A nanobody against a zinc ribbon-containing protein

The target was a zinc ribbon-containing protein from Enterobacterales, with this sequence: MDKVAQYYRELLASLSQQLEQGERNIDTLVEDARQRLLATGDLTPAEVENVTRAVRRDLEEFARSYDESRAQDTDSVFTRMIKESLWQELADITDKTQLEWQEVFKDVNHHGVYSSGEVVGLGNLVCERCHHSLAFYTPETLPLCPECGFDQFQRRPFQ

The starting nanobody, numbered sequentially along its chain, was: QVQLVESGGGLVQTGGSLRLSCAASGRTFSIGIMGWFRQAPGKEREFVSSINWPSGETFYANSVKGRFTISRDNAKNTVYLQMNSLKAEDTAVYYCAAIELLGGGGSPDDVKKYWGQGTQVTVSS

The two are predicted to dock like this:
């Protein structure tokens, strides 16, 4: 596991703990995490920015997908996959604390295009050229499209 | 800056094998993906294979699955393409590509992508 993926997991765990303790301001959560990563000295400022941005985007996807799965009250592919992933703890916290994700992400904009080489920890991404889909449930480097080699993807909701 | 140098191309008979190498130098610590593309005369460059550098996960175009194997040597920052059971349609210039790790989405112009100068592979019947 590379250095970026290791810190992604640690950052997500820290955010989960803060959410469990009642923090709901996404900017505070992200800034605290950013400062902790900088303090380790293990990552460059660019790497820290990359990890924090990735976790924020993926947390938004979790919030959206988890709220949808609860509203539908169905056993989805998403629900089954997160049970075996690092996201299960956050799902447990959401239920235990009755967390309303809309409070955390009040003014969230739609995420744009994703590029190969980014770290993605949660998302259903579709190649912009050939529409091949890749699903992520753990932090991994977004590859070149396995079908056509194109380097741009768009996020699609989990179904 | 990353520089990529391909080697190992040449002339081979149908059914034969070649092994391509691509050595990366420069600021290689930020490489997240390495891979191979190929271009036959008059055709667009097409994807052949790639490897995610941190995990070692590999990907293959359908036209080469089962025949080609990509691998890496982390210590040398080198990727290899083992090409077996070569066919006439595999004739092309093979290009090595490398992509830097990025921490956020953006337009295609934001992708830091590097190309080698290519190595010719010719498969004769």
């Amino acid at each position: 596991m590379d250095k970026v993926a290791q810190y992604y997991r640690e950052l997500l765990a820290s955010l989960s703990q803060q959410l469990e303790q009642g923090e709901r301001n996404i900017d505070t959560l992200v800034e605290d995490a950013r400062q902790r990563l900088l303090a380790t000295g293990d990552l460059t400022p660019a790497e820290v920015e990359n990890v924090t941005r990735a976790v924020r985007r993926d947390l938004e996807e979790f919030a959206r997908s988890y709220d949808e799965s609860r509203a539908q009250d169905t056993d989805s592919v998403f629900t089954r996959m997160i049970k075996e992933s690092l996201w299960q703890e956050l799902a447990d916290i959401t239920d235990k604390t009755q967390l309303e994700w809309q409070e955390v992400f009040k003014d969230v904009n739609h995420h744009g295009v994703y590029s190969s080489g980014e770290v993605v920890g949660l998302g259903n991404l579709v190649c912009e050229r050939c529409h091949h889909s890749l699903a992520f449930y753990t932090p991994e480097t977004l590859p070149l499209c396995p079908e056509c080699g194109f380097d741009q993807f768009q996020r699609r909701p989990f179904q | 800056q990353v520089q990529l140098v391909e080697s190992g191309g040449g002339l081979v008979q149908t059914g034969g094998s070649l092994r391509l190498s691509c050595a990366a130098s420069g600021r290689t610590f930020s490489i997240g993906i390495m891979g191979w593309f190929r271009q036959a005369p008059g055709k667009e460059r097409e994807f052949v294979s790639s490897i995610n550098w941190p995990s070692g996960e590999t990907f293959y175009a359908n036209s080469v699955k089962g025949r080609f194997t990509i691998s890496r040597d982390n210590a040398k920052n080198t990727v290899y393409l083992q090409m077996n059971s070569l066919k006439a349609e595999d004739t092309a210039v093979y290009y090595c590509a490398a992509i830097e790790l990025l921490g956020g989405g953006g337009s295609p112009d934001d992708v830091k992508k590097y190309w080698g100068q290519g190595t010719q592979v010719t498969v004769s019947s």

The structures and binding effects described here all came from computation, and none was measured.

Trial 1 made N52H in the binder's CDR2, and the variant was predicted to bind far more weakly. N52 had hydrogen-bonded to the backbone of target T141 and rested against P143. Histidine may have fitted that spot poorly, but the variant could not be placed reliably enough to tell.

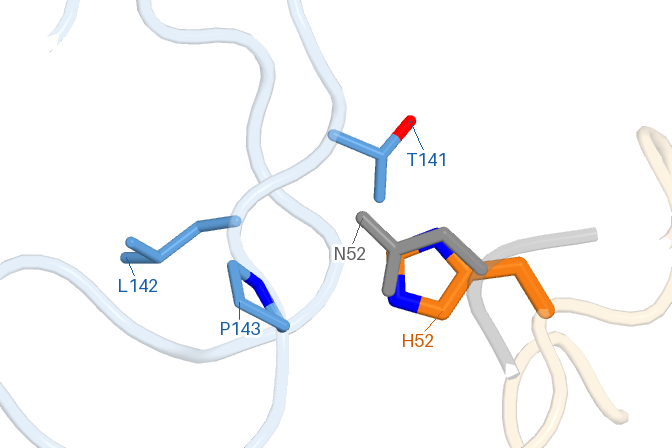
Binder N52H is shown near target T141, L142 and P143, with the old side chain gray, the new one orange and target residues blue. Here and below, any dashes link polar atoms that lie close in one sampled model; only those that persist from model to model count as bonds in the text.

Trial 2 returned to the starting design with G32A/G103A, in CDR1 and CDR3. The modelled interaction got stronger, making this the best design so far. Both glycines had only grazed the target. Now binder A32 sat against target G117, as did its neighbor I33, and binder A103 met the helical target residue A46. Small methyl groups plausibly filled shallow gaps, though neither substitution was tested alone.

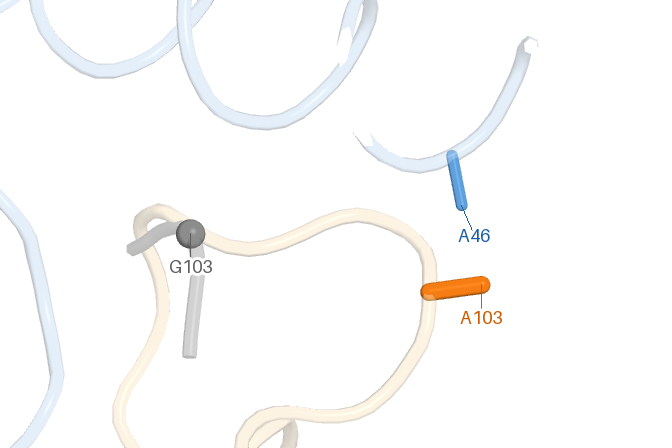
Binder G103A is shown beside target A46, with the old binder laid onto the new pose.

Trial 3 added F59L in CDR2, which was computed to be highly unfavorable. Binder F59 had lain against target P143 and P146, and the leucine variant had no dependable pose. Aromatic rings stack well on prolines, so leucine probably made a poor replacement for that flat face.

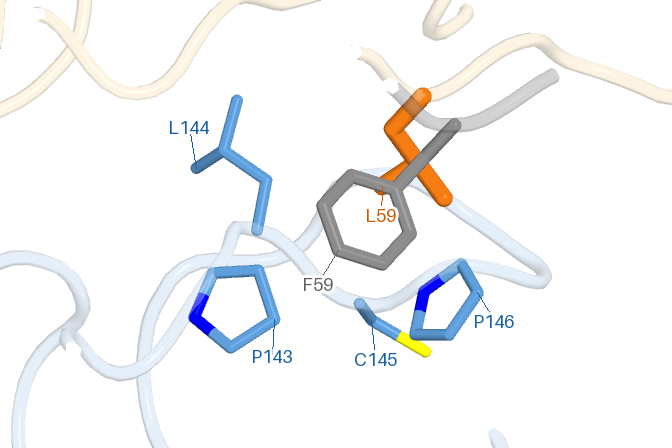
Binder F59L is shown with target P143, L144, C145 and P146.

Trial 4 tried F29S in CDR1. The result was expected to be a stronger binder and became the best design so far. Neither phenylalanine nor serine held a lasting contact with the target, so the contacts left this gain unexplained.

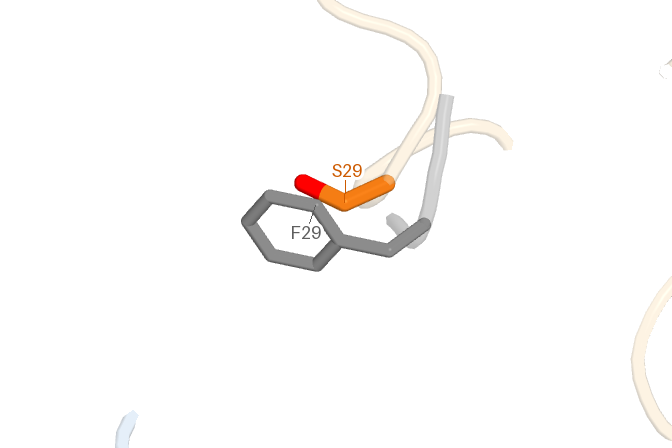
Binder F29S is shown with no target residue close enough to be drawn.

In trial 5, P108G/D110G changed CDR3. This variant was predicted to bind far more tightly, and both glycines were carried forward. Binder P108 had only brushed target S115 and Q152, and G110 came just within reach of target R53. The larger changes lay elsewhere. Binder S30 gained a hydrogen bond to target T44, while binder L101 and A103 picked up target E47 and P45, respectively. Binder I99 let go of target L144, and L101 left target E118. Perhaps a more flexible loop let the nanobody settle against the target's helix.

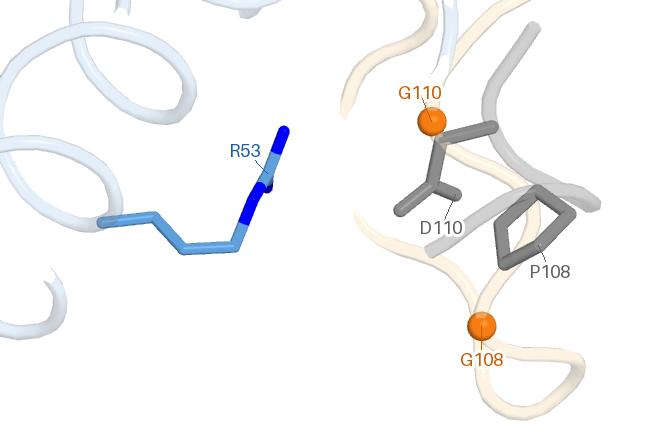
Binder P108G/D110G is shown with target R53, the old binder laid onto the new pose.

Trial 6 combined S29N in CDR1 with L101Y in CDR3, and was much inferior by the score. Binder L101 had nestled against target E47, N50 and G117. Tyrosine reached A46 and E118 but lost E47, while binder N29 remained at the fringe near target T44. The ring may have been too bulky for the space leucine occupied.

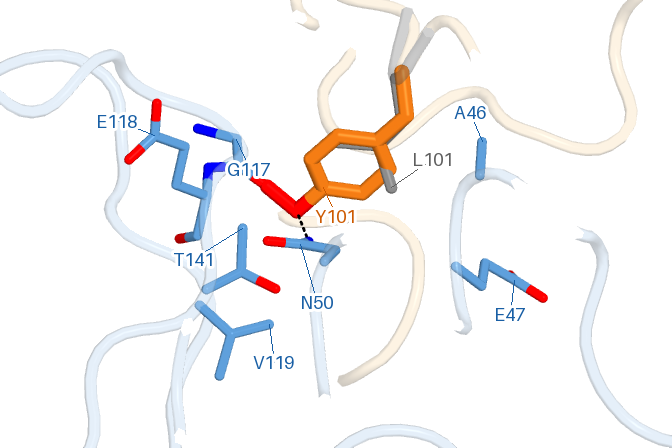
Binder L101Y is shown among target A46, E47, N50, G117, E118, V119 and T141.

Trial 7 made S50F/F59V, both in CDR2, and the modelled interaction got much weaker. Binder F50 reached target P143 and L144, but V59 kept only P146 of the two prolines, and the binder's framework residue F47 lost L144. A new ring nearby apparently could not make up for removing the one at 59, although it may also have done harm itself.

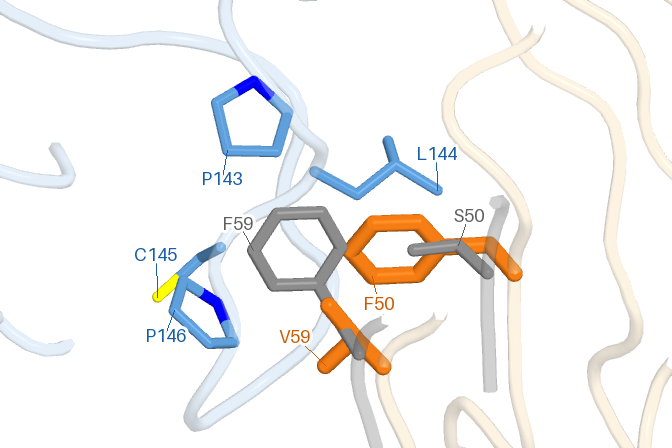
Binder S50F/F59V is shown with target P143, L144, C145 and P146.

With S29G/S50A in trial 8, the nanobody was expected to be a far weaker binder. Position 29 lost its faint contacts with target T44 and E47, and alanine at 50 skimmed target L144 just as serine had. Binder F47, however, came away from both L144 and P146. The serines may have helped position the binding surface indirectly.

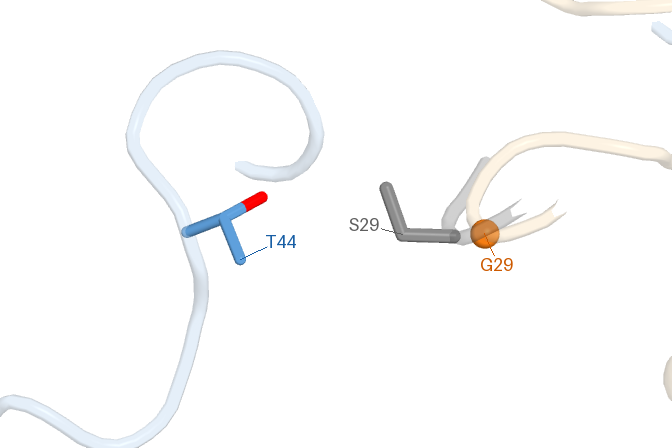
Binder S29G is shown near target T44.

Trial 9 introduced G104E in CDR3 and left predicted binding about the same, so glycine stayed. The backbone of binder G104 had hydrogen-bonded to target E49, whereas glutamate made no persistent contact. That bond seemed to be dispensable here.

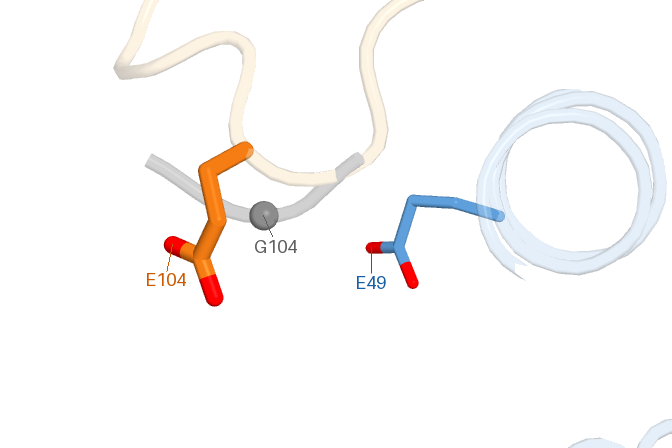
Binder G104E is shown near target E49.

Trial 10 paired N52V with G104Y, a combination computed to be unfavorable. Binder V52 still touched target T141 and P143, but its side chain could not hydrogen-bond. Binder Y104 gave up the bond to target E49, and F47 again lost target L144 and P146. Since trial 9 had tolerated losing the E49 bond, valine was the likelier cause, though tyrosine's bulk could not be excluded.

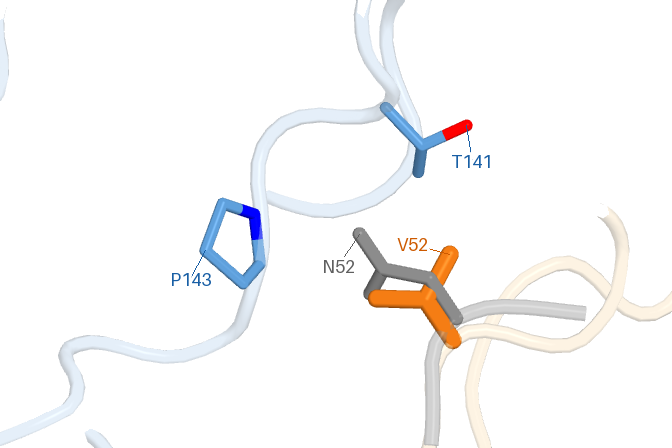
Binder N52V is shown beside target T141 and P143.

Trial 11 brought I33R in CDR1 together with L101I, and binding was predicted to be far weaker. No trustworthy pose emerged. Binder I33 had sat amid target S116, G117, T141, P143 and L144, a snug, uncharged setting that probably suited a long, charged arginine badly. Isoleucine's different branching at 101 may have contributed too.

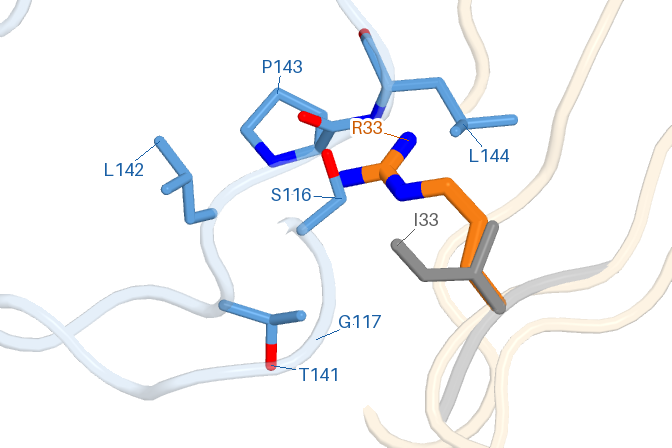
Binder I33R is shown with target S116, G117, T141, L142, P143 and L144, the variant laid onto the earlier design's pose.

Trial 12 tested S29N/L101F, which proved far inferior by the score. Like tyrosine, binder F101 lost target E47. It also left G117, spreading over A46, E49, N50 and E118, and the bond from binder S30 to target T44 disappeared. This again suggested a poor fit for a ring, but both aromatic variants carried S29N, so the blame could not be separated.

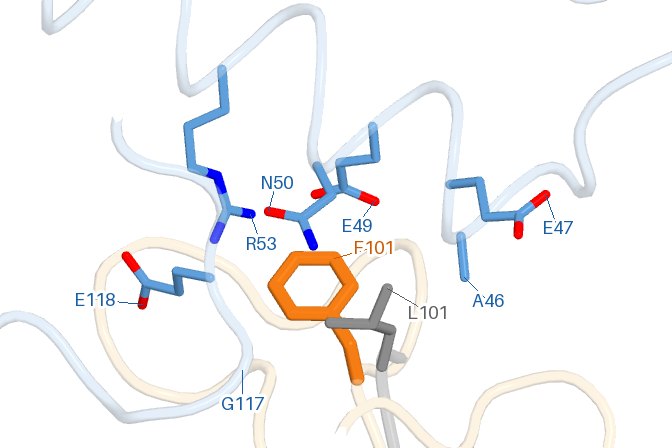
Binder L101F is shown among target A46, E47, E49, N50, R53, G117 and E118.

In trial 13, S29H/N52H made the modelled interaction much weaker. Binder H29 leaned on target T44, and H52 touched T141 and P143 without asparagine's hydrogen bond. Binder A32 lost target G117, and binder F59 lost P146. Given trial 1, histidine at 52 was probably enough to account for the decline.

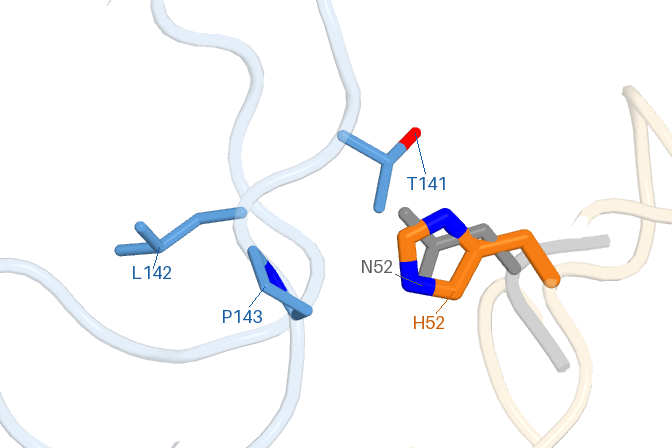
Binder N52H is shown with target T141, L142 and P143.

Trial 14 placed two arginines, N52R/G110R, and the variant was predicted to bind more weakly. Binder R52 kept the bond to the backbone of target T141 and formed a salt bridge with E140, but left P143. Binder R110 pressed against target E118 and R53, bringing two positive charges together. Binder I33 lost target G117, and F47 lost L144 and P146. Repulsion and disturbed packing may have outweighed the salt bridge.

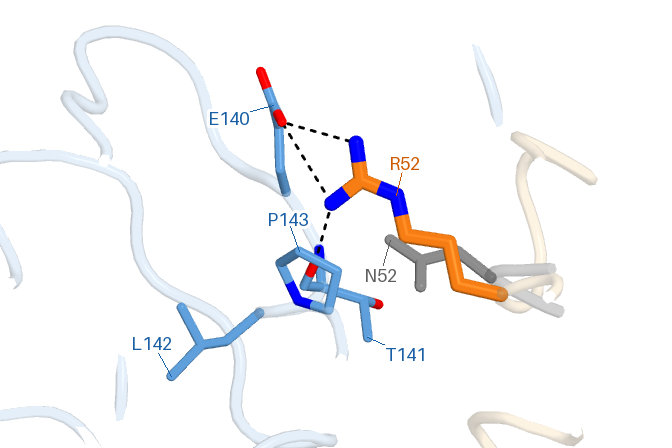
Binder N52R is shown with target E140, T141, L142 and P143.

Trial 15 made L102Y in CDR3, which was computed to be unfavorable. Leucine had lightly touched target A46 and E49, and tyrosine kept only A46. Binder G104 also lost its bond to E49, but after trial 9 that seemed an incomplete explanation.

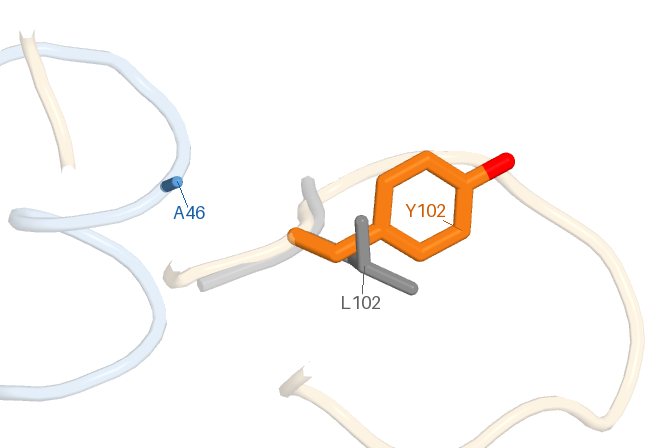
Binder L102Y is shown near target A46.

The best design overall came from trial 5, carried F29S/G32A/G103A/P108G/D110G, and was predicted to bind far more tightly than the start, with a confidently modelled interface. Its sequence was: QVQLVESGGGLVQTGGSLRLSCAASGRTSSIAIMGWFRQAPGKEREFVSSINWPSGETFYANSVKGRFTISRDNAKNTVYLQMNSLKAEDTAVYYCAAIELLAGGGSGDGVKKYWGQGTQVTVSS

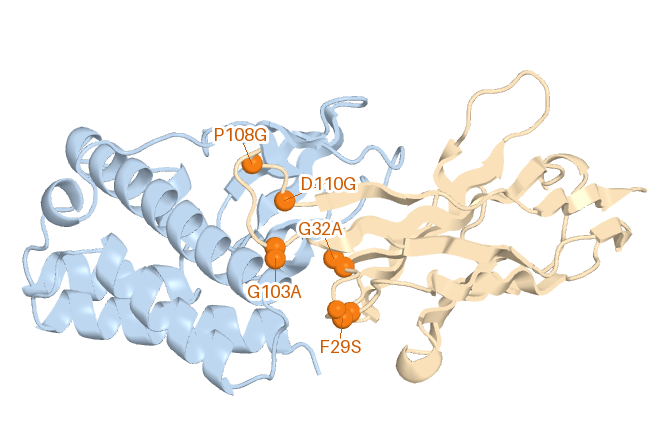
The whole final complex is shown with the target pale blue, the binder pale orange and the side chains that differ from the start as orange spheres.

So what did this target want? The predictions favored hydrophobic cover for its loop from P143 to G149, supplied by binder I33 and the aromatic F37, F47 and F59. They favored a compact asparagine at binder 52, bonded to the backbone of target T141. At the target's helix, the best design offered L101, a small A103 and a hydrogen bond from S30 to the adjoining T44. It also retained a salt bridge from binder K113 to target D151, which no trial probed.

Elsewhere in the binder, the predictions favored small residues: serine at 29, alanine at 32 and glycines at 108 and 110. They argued against histidine at 52, losing the ring at 59 and tyrosine at 102. From paired substitutions only, they also cautioned against arginine at 33 or 110, rings at 101 and replacing S50. Several variants gained contacts yet were predicted to bind more weakly, so a new contact was best judged alongside what it displaced.